The starting design was a 93-residue minibinder that laid two helices against a largely helical face of heptaprenyl diphosphate synthase from Sporosarcina. Every complex described here was modeled, and every binding outcome is a prediction drawn from those models rather than a measurement.

Target sequence: MPWNGETVMNKNELNSIVENYINDLQCALREPILKRVIGHFPVDSIKAFFLLLPIVNEEIKEDKLRKITLSLGAIHAAFDVHDRIESAQATSAEQQLTVLAGDHFSGIHYRILAEIGEFAFIRELSQTIAHINEQKTSLHHERRITGPVLLERLRVIESGCIATFYKSYGFDSYLELMETVLTFVRLDRMATSAEQQAFRIDESIIQQAMDLLLPKLNQELEQISSLHPALQQVIQELVNPLTSLS

Starting design: MKKKKKKIKKKEKKVLKKQKKIQDKLQKEILELMKEVEELLIEKKKSGGKNKKKIKKIELELWKKVKKAKEKIAEFFKKVEKKFDKVFKEEKK

Backbone model:
């Protein structure tokens, strides 16, 4: 059933909510040495959006869920920082600080969850993190990856932590939309950037994975009318300029 | 059923508290290594390209420590998974 539009949240208000979350996350991750050397640490705003999506759409005010999203933001930051390490310069002092930053952020995610006593979620998330690392390792070493295998690995890598959050806290109805959009965004980024060269994956394999994903993406986009209009707009902006390339 | 659930939750709290202490120690090790790496970056900047061989030797020595800390963190999370699996198996009985 379409969202009726009578309770208005405009895109500027949504952007402010996401920016406030990002600021809170950056504060939680703050470390004086990292600030002096690395400076501003960028946060993945697309993953931040999907962490907040069900909370915003259902107008949930629960403080515990906010802390859980900050913990997940920290582990995403750890993965992002570690992904930036250049193998040829891995032992340099600059790269060593980058490794330590990721380890620091990983520690922060655990501390947040431990302080609020989320025992079952810590266990589930630990399993997810291990699975993501396995998929990242396989992706880095695999030379003859197929489109379906690439698609599945990227789904786990990009969406695994958020999927675990959705399943654990009753947001299953957002799951397929979130997974499909995050996987699409990553595939499109790979197709248009130096990431294709870093993973040495043929453009034809990326296109095969995209061709497999697009029918599911279109199906999910037809079902977003039940979300607040500002949320719909963000999702369409994430996919619309990129889906016209097919 | 209520008595078993209360005992399991108390055991979960004990495990979590112990694991938090271990993680706090690892976090402290990470922060100390950050300080050592920053000091090397400052020395590298002051030298202006001189002493490349000495600086590279120190970088490699620090890398060994950084790599070991990363391995300790990976091992910590592996133990977290194993310990919680044991607790959850007891809960299923």
């Amino acid at each position: 059933m379409p969202w009726n539009g009578e309770t208005v949240m405009n895109k500027n208000e949504l952007n402010s909510i996401v920016e406030n979350y990002i600021n809170d996350l950056q504060c939680a991750l703050r470390e004086p040495i990292l600030k002096r050397v690395i400076g501003h640490f960028p946060v993945d705003s697309i993953k931040a959006f999907f962490l907040l999506l069900p909370i915003v759409n259902e107008e949930i005010k629960e403080d515990k869920l906010r802390k859980i999203t900050l913990s997940l933001g920290a582990i995403h930051a750890a993965f992002d920082v570690h992904d930036r390490i250049e193998s040829a310069q891995a032992t340099s002092a600059e790269q060593q600080l980058t490794v330590l930053a990721g380890d620091h952020f990983s520690g922060i995610h655990y501390r947040i969850l431990a302080e609020i006593g989320e025992f079952a979620f810590i266990r589930e998330l630990s399993q997810t993190i291990a699975h993501i690392n396995e998929q990242k390792t396989s992706l880095h070493h695999e030379r003859r990856i197929t489109g379906p295998v690439l698609l599945e690995r990227l789904r786990v890598i990009e969406s695994g932590c958020i999927a675990t959050f959705y399943k654990s806290y009753g947001f299953d109805s957002y799951l397929e939309l979130m997974e499909t959009v995050l996987t699409f965004v990553r595939l499109d980024r790979m197709a248009t950037s130096a990431e294709q060269q870093a993973f040495r994956i043929d453009e034809s394999i990326i296109q095969q994975a995209m061709d497999l994903l697009l029918p599911k993406l279109n199906q999910e986009l037809e079902q977003i009318s039940s979300l607040h209009p500002a949320l719909q707009q963000v999702i369409q902006e994430l996919v619309n300029p990129l889906t016209s390339l097919s | 059923m209520k008595k078993k659930k209360k005992k399991i939750k108390k055991k979960e709290k004990k495990v979590l508290k112990k694991q938090k202490k271990i993680q706090d120690k690892l976090q402290k090790e990470i922060l100390e290594l950050m300080k050592e790496v920053e000091e090397l970056l400052i020395e590298k900047k002051k030298s202006g390209g001189k002493n490349k061989k000495k600086i590279k030797k120190i970088e490699l020595e620090l890398w060994k420590k950084v790599k070991k800390a990363k391995e300790k963190i990976a091992e910590f999370f592996k133990k977290v998974e194993k310990k919680f699996d044991k607790v959850f198996k007891e809960e299923k009985k």

On the binder's first helix, Ile30, Met34 and Val37 covered a mostly nonpolar stretch around the target's Leu97 and Leu100. On its second, Trp63 lay against the target's Gln96 and Val99, Phe76 and Phe77 met Tyr110, and Phe84 reached Phe119. Salt bridges joined the binder to the target's Arg36, Glu94, Asp103 and Arg123. Each candidate was made from the baseline, the best design up to that point, and compared with it. All edits were to the binder.

## Candidate 1: Phe84Leu

Phe84Leu, on the second helix, left predicted affinity about the same. The phenylalanine had rested against the target's Phe119, Ile122 and Arg123; leucine kept the latter two and lost Phe119. An aromatic partner for Phe119 was apparently dispensable at this position. The starting design remained the baseline.

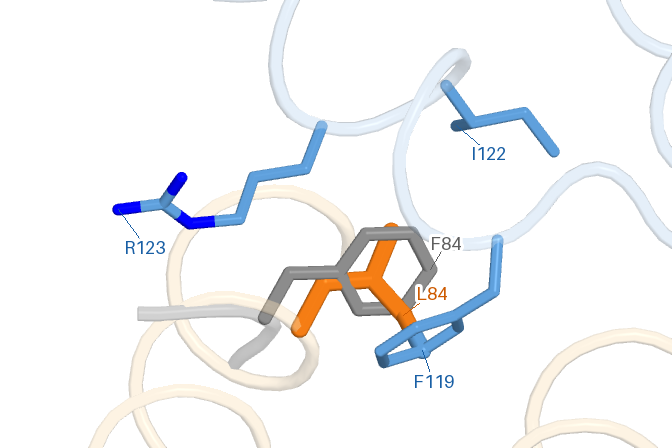
Phe84Leu beside the target's Phe119, Ile122 and Arg123, with the old side chain in gray, the new one in orange and target residues in blue. Here and below, any dashes link polar atoms that lie close in one sampled model; the text goes by what most predictions agree on, which may be fewer bonds.

## Candidate 2: Lys70His

Lys70His, also on the second helix, was predicted to improve binding. Lysine had formed a salt bridge with the target's Asp103. Histidine held the same aspartate through a hydrogen bond and also touched Val99. A compact ring with a polar edge may suit this boundary between acidic and nonpolar surface better than a long, flexible chain. Elsewhere, the binder's Lys20 gained a salt bridge with the target's Glu115. The edit was carried into the new baseline.

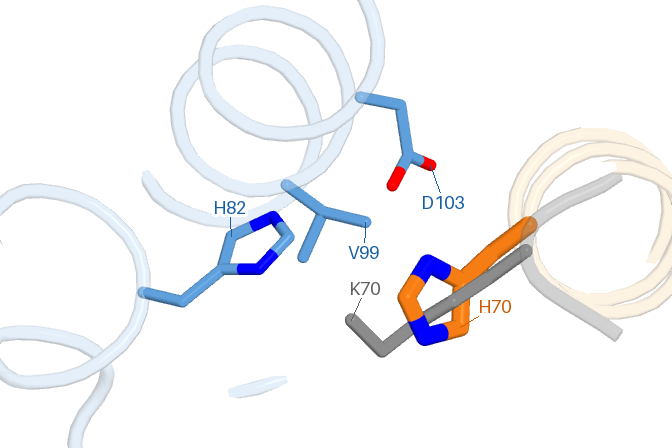
Lys70His with the target's His82, Val99 and Asp103.

## Candidate 3: Val15Tyr and Phe84Ser

Together, Val15Tyr and Phe84Ser had a neutral predicted effect. On the first helix, valine had touched the target's Phe119, whereas tyrosine found no lasting partner. Serine at 84 gave up Phe119 and Ile122, reaching only Arg123. That so much nonpolar contact could be shed suggested that this end of the interface contributed modestly. Neither edit was kept.

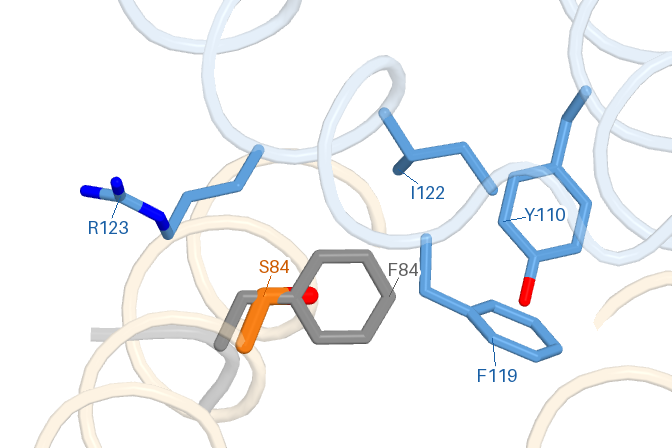
Phe84Ser with the target's Tyr110, Phe119, Ile122 and Arg123.

## Candidate 4: Leu31Thr and Leu40Ile

Predicted affinity was essentially unchanged by Leu31Thr and Leu40Ile, both on the first helix. Leu31 had leaned on the target's Glu31, and the shorter threonine only grazed that residue, Ile33 and His104. Isoleucine at 40 met the target's Ala93 as leucine had. Both positions seemed to accept a branch nearer the backbone, and the baseline stood.

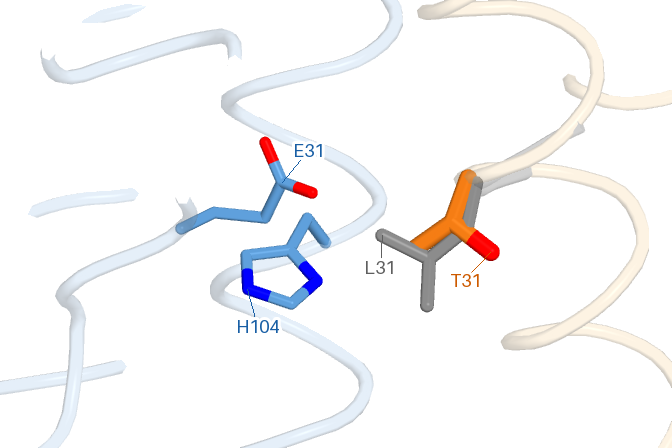
Leu31Thr near the target's Glu31 and His104.

## Candidate 5: Leu41Tyr and Phe77His

The pairing of Leu41Tyr with Phe77His made little difference to predicted binding. Tyrosine inherited leucine's contacts with the target's Val37, Ala93 and Glu94, so its extra bulk brought no new partner. Histidine at 77 exchanged phenylalanine's packing against the target's Ser106, His109 and Tyr110 for a hydrogen bond to Ser106, possibly a roughly even trade. The pair was set aside.

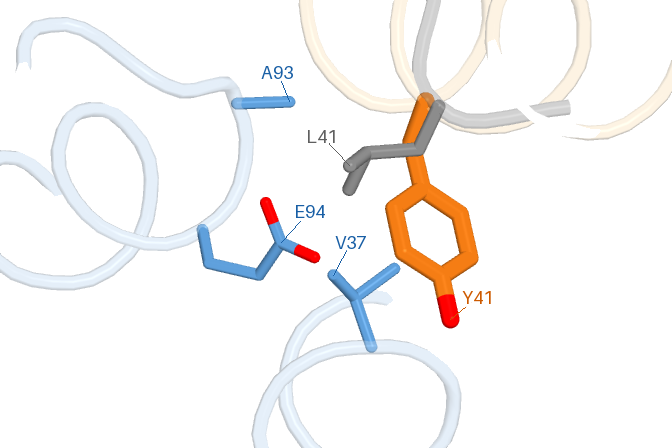
Leu41Tyr with the target's Val37, Ala93 and Glu94.

## Candidate 6: Val80Leu and Val87Ser

With Val80Leu and Val87Ser on the second helix, predicted affinity stayed close to the baseline. The longer leucine preserved valine's contact with the target's Tyr110 and extended to Ile122, while serine at 87 lost touch with Phe119. A gain and a loss may have canceled, or both may have been minor. The baseline kept its valines.

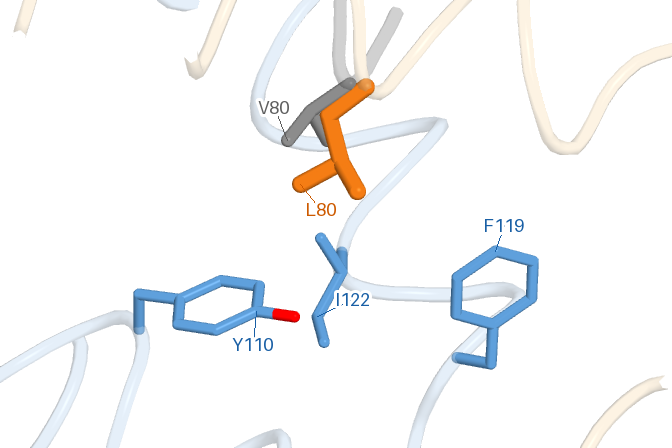
Val80Leu among the target's Tyr110, Phe119 and Ile122.

## Candidate 7: Glu12Pro

Glu12Pro was predicted neither to improve nor to impair binding. Both residues touched the target's Phe119, while neighboring contacts shuffled: the binder's Lys13 and Phe88 reached that ring and Val15 left it. Proline usually disturbs a helix, so its tolerance here may reflect a position early in the first helix, at the margin of the interface. It was not adopted.

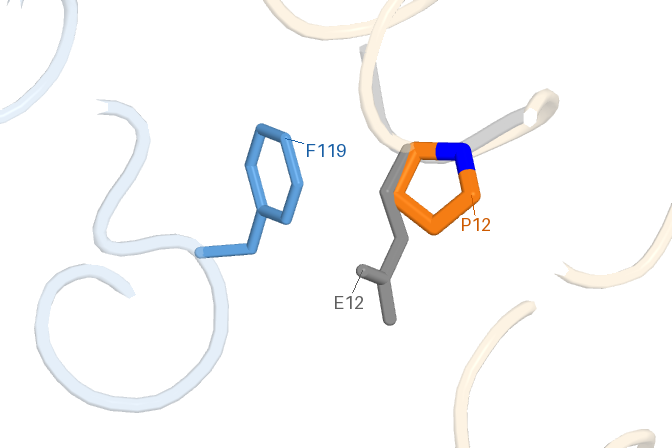
Glu12Pro next to the target's Phe119.

## Candidate 8: Gln23His and Glu38Tyr

No appreciable change in predicted affinity followed Gln23His and Glu38Tyr, both on the first helix. Histidine lay against the target's Gly107 and Tyr110, as glutamine had. Tyrosine at 38 kept contact with the target's Ile33 and added Val37, but surrendered glutamate's salt bridge with Arg36. That charge pair appeared replaceable, perhaps because nonpolar contact made up for it. The baseline was retained.

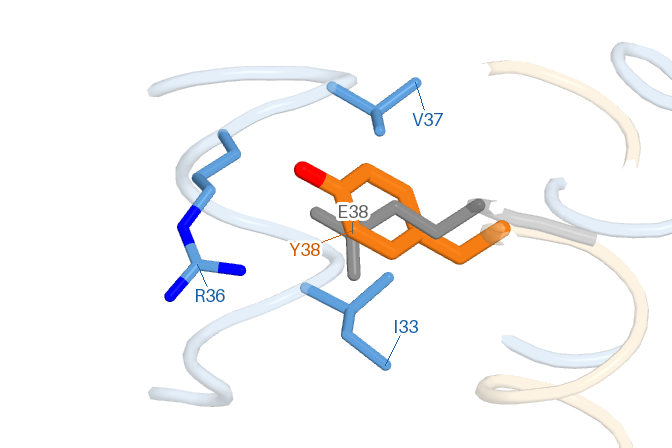
Glu38Tyr with the target's Ile33, Arg36 and Val37.

## Candidate 9: Gln27Tyr and Leu62Phe

The predicted effect of Gln27Tyr with Leu62Phe was negative. Gln27, on the first helix, had hydrogen-bonded to the target's His104 and fitted against Gly107; tyrosine simply rested on His104. Position 62, on the second helix, only brushed the target's Gln96 before and after. A bulky ring fitting poorly at 27 was a plausible cause, although the edits were not tested apart. Both were dropped.

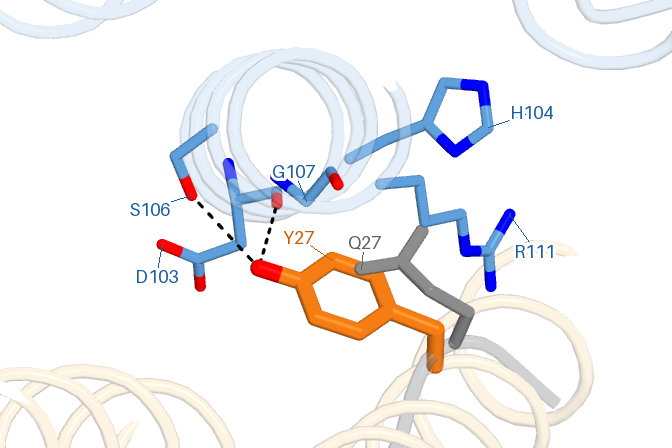
Gln27Tyr with the target's Asp103, His104, Ser106, Gly107 and Arg111.

## Candidate 10: Phe88Trp

Phe88Trp left predicted binding at about the baseline level. Near the end of the second helix, either ring lay against the target's Arg123. Aromatic faces pair well with arginine, but the larger indole reached nothing further, which may explain why size brought no benefit. Phenylalanine stayed.

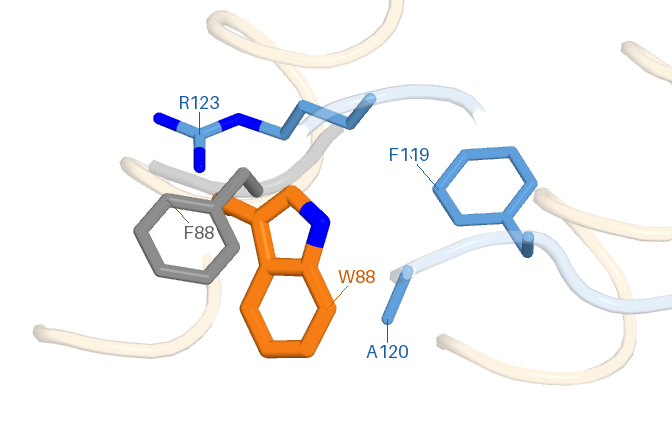
Phe88Trp near the target's Phe119, Ala120 and Arg123.

## Candidate 11: Gln27Asn and Phe77Tyr

For Gln27Asn combined with Phe77Tyr, the predicted effect was neutral. The shorter asparagine still hydrogen-bonded to the target's His104, though it no longer touched Gly107. Tyrosine at 77 stayed against the target's His109 and Tyr110 and added hydrogen bonding to the side chain and backbone of Ser106. New polar contacts can yield little when their partners must first shed water, which may have applied here. Neither edit went forward.

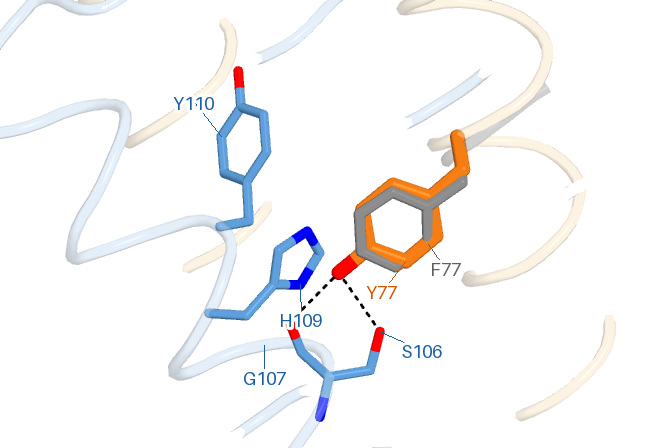
Phe77Tyr with the target's Ser106, Gly107, His109 and Tyr110.

## Candidate 12: Met34Lys

Met34Lys, on the first helix, was predicted to impair binding severely. Methionine had nestled among the target's Ile33, Leu34, Leu97 and Leu100, with Glu31 and His104 also in contact. With lysine, the complex could not be modeled reliably, so no new contacts could be assigned. The likely reason was the cost of burying a charge in this oily pocket. The baseline kept methionine.

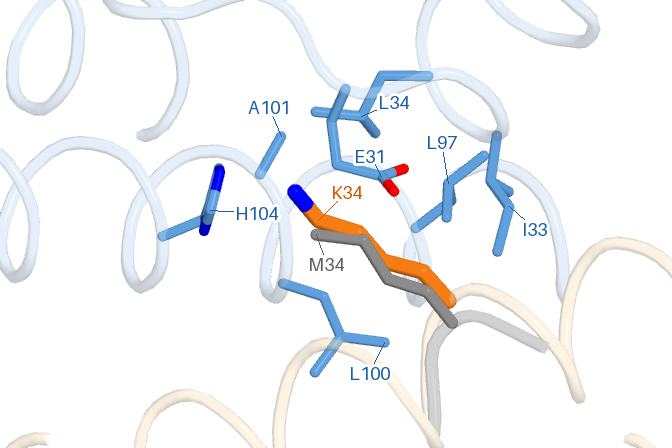
Met34Lys, laid onto the earlier design's pose, among the target's Glu31, Ile33, Leu34, Leu97, Leu100, Ala101 and His104.

## Candidate 13: Glu59Leu and Glu81Pro

Predicted affinity held roughly steady with Glu59Leu and Glu81Pro, both on the second helix. Leucine removed a negative charge near the target's Glu94 and gained contact with Thr91, but lost a hydrogen bond to the backbone of Ala93, changes that may have offset each other. Proline at 81 settled against the target's Ser126 and Gln127, which glutamate had only skimmed. The pair was not kept.

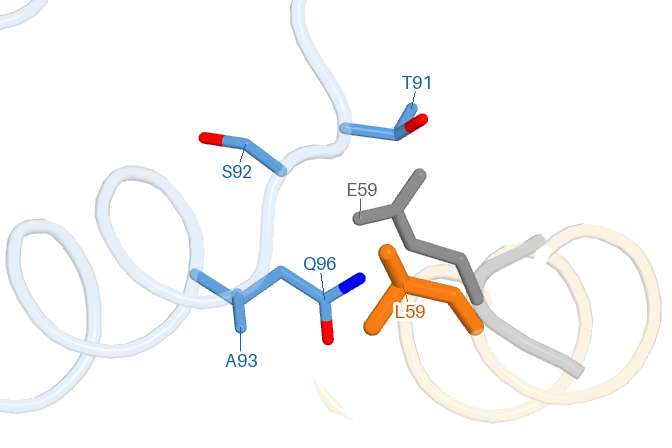
Glu59Leu with the target's Thr91, Ser92, Ala93 and Gln96.

## Candidate 14: Met34Ile and Phe84Met

Met34Ile and Phe84Met together gave higher predicted affinity. Isoleucine kept the target's nonpolar Ile33, Leu34, Leu97 and Leu100 while withdrawing from the polar Glu31 and His104. Methionine at 84 matched phenylalanine's contacts with the target's Phe119, Ile122 and Arg123. A stiffer, wholly hydrocarbon side chain may have suited the pocket at 34, and position 84 had so far seemed indifferent, but neither edit was isolated to earn the credit. Both entered the baseline.

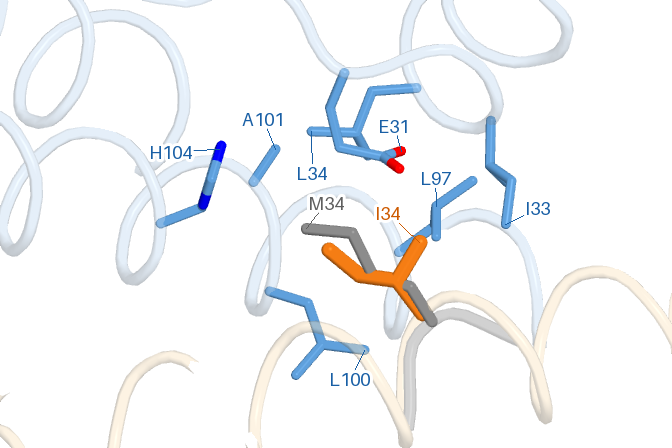
Met34Ile among the target's Glu31, Ile33, Leu34, Leu97, Leu100, Ala101 and His104.

## Candidate 15: Gln23His and Phe76Ile

Predicted affinity was much lower with Gln23His and Phe76Ile. Histidine kept glutamine's contacts with the target's Gly107 and Tyr110 and added a hydrogen bond to the Gly107 backbone. On the second helix, isoleucine failed to maintain Phe76's contact with Tyr110, and the binder's Gln19 also lost its hydrogen bond to that tyrosine. Because Gln23His had been tolerated in candidate 8, suspicion fell on the missing ring at 76, though the partner edit and baseline differed. Both edits were discarded.

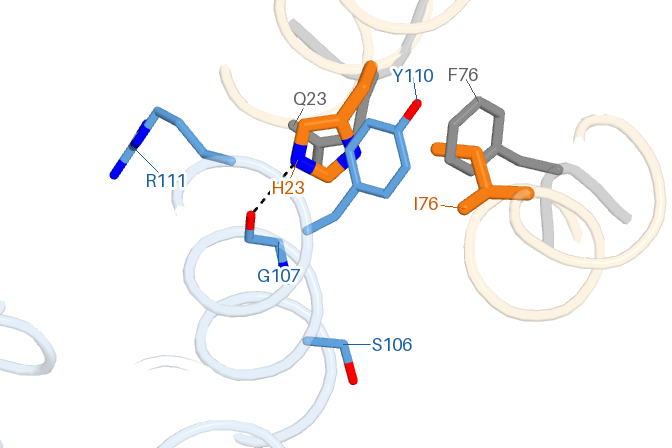
Gln23His and Phe76Ile with the target's Ser106, Gly107, Tyr110 and Arg111.

## Candidate 16: Lys20Met and Ile30Arg

On the first helix, Lys20Met and Ile30Arg had little predicted effect. Methionine replaced the salt bridge to the target's Glu115 with packing against Arg111, Ala114 and Glu115. Arginine at 30 touched only the target's Asp103, without forming a salt bridge, and gave up isoleucine's contacts with Leu100 and His104. The binder's Gln27 also lost its hydrogen bonding to His104, so the loss of that interaction alone probably did not explain candidate 9. The baseline was unchanged.

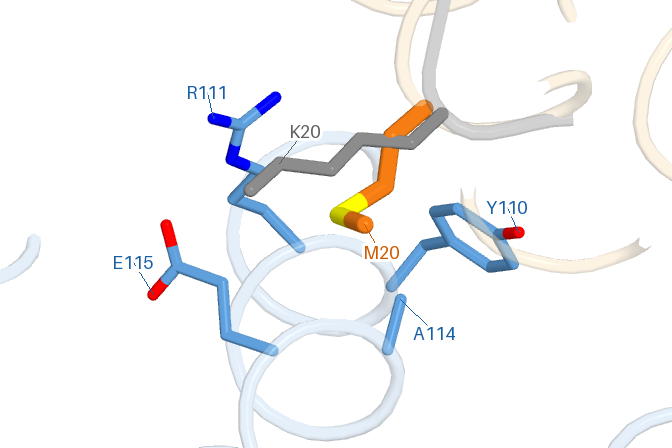
Lys20Met with the target's Tyr110, Arg111, Ala114 and Glu115.

## Candidate 17: Ile30Arg and Ile73Val

Ile30Arg with Ile73Val produced about the same predicted affinity as the baseline. Arginine again lost the target's Leu100, this time keeping both Asp103 and His104. The smaller valine at 73, on the second helix, still reached Asp103. Position 30 probably tolerated a charge because it bordered polar surface, unlike the pocket at 34. Neither edit was retained.

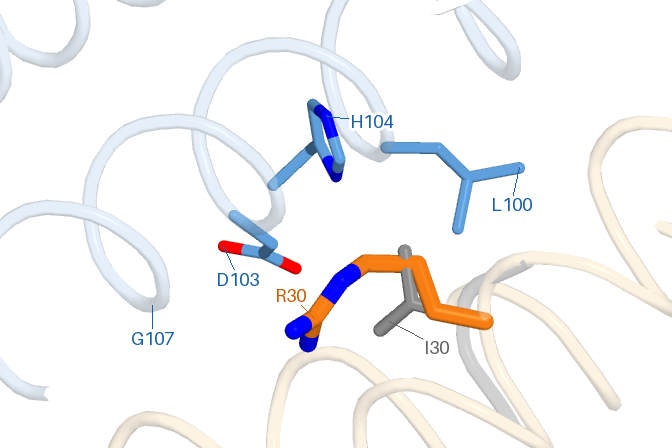
Ile30Arg with the target's Leu100, Asp103, His104 and Gly107.

## What the target asked of a binder

The best design overall was candidate 14, which carried Met34Ile, Lys70His and Phe84Met. Its interface was modeled with confidence, and its predicted affinity was higher than that of the starting design.

Final design: MKKKKKKIKKKEKKVLKKQKKIQDKLQKEILELIKEVEELLIEKKKSGGKNKKKIKKIELELWKKVKKAHEKIAEFFKKVEKKMDKVFKEEKK

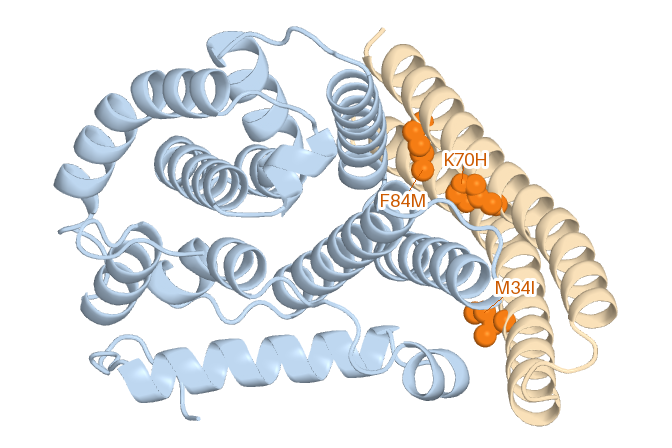
The whole final complex, with the target in pale blue, the binder in pale orange and the side chains that differ from the start as orange spheres.

The predictions favored a nonpolar side chain at binder position 34, with isoleucine in the best design, to fill the pocket formed by the target's Ile33, Leu34, Leu97 and Leu100. At position 70 they favored histidine over lysine, bonding to the target's Asp103 while touching Val99. Less directly, since the evidence came from paired edits, they favored an aromatic ring at 76 against the target's Tyr110 and a modest amide side chain at 27 beside His104. The binder's Val37, Trp63 and Val66 also lined the interface but were never varied.

Binder positions 30, 77 and 84 accepted varied chemistry, and extra bulk at 41, 80 or 88 brought no predicted gain. The changes to avoid, on these predictions, were a lysine buried at 34 and, with less certainty about the responsible edit, loss of the ring at 76 or a large aromatic side chain at 27.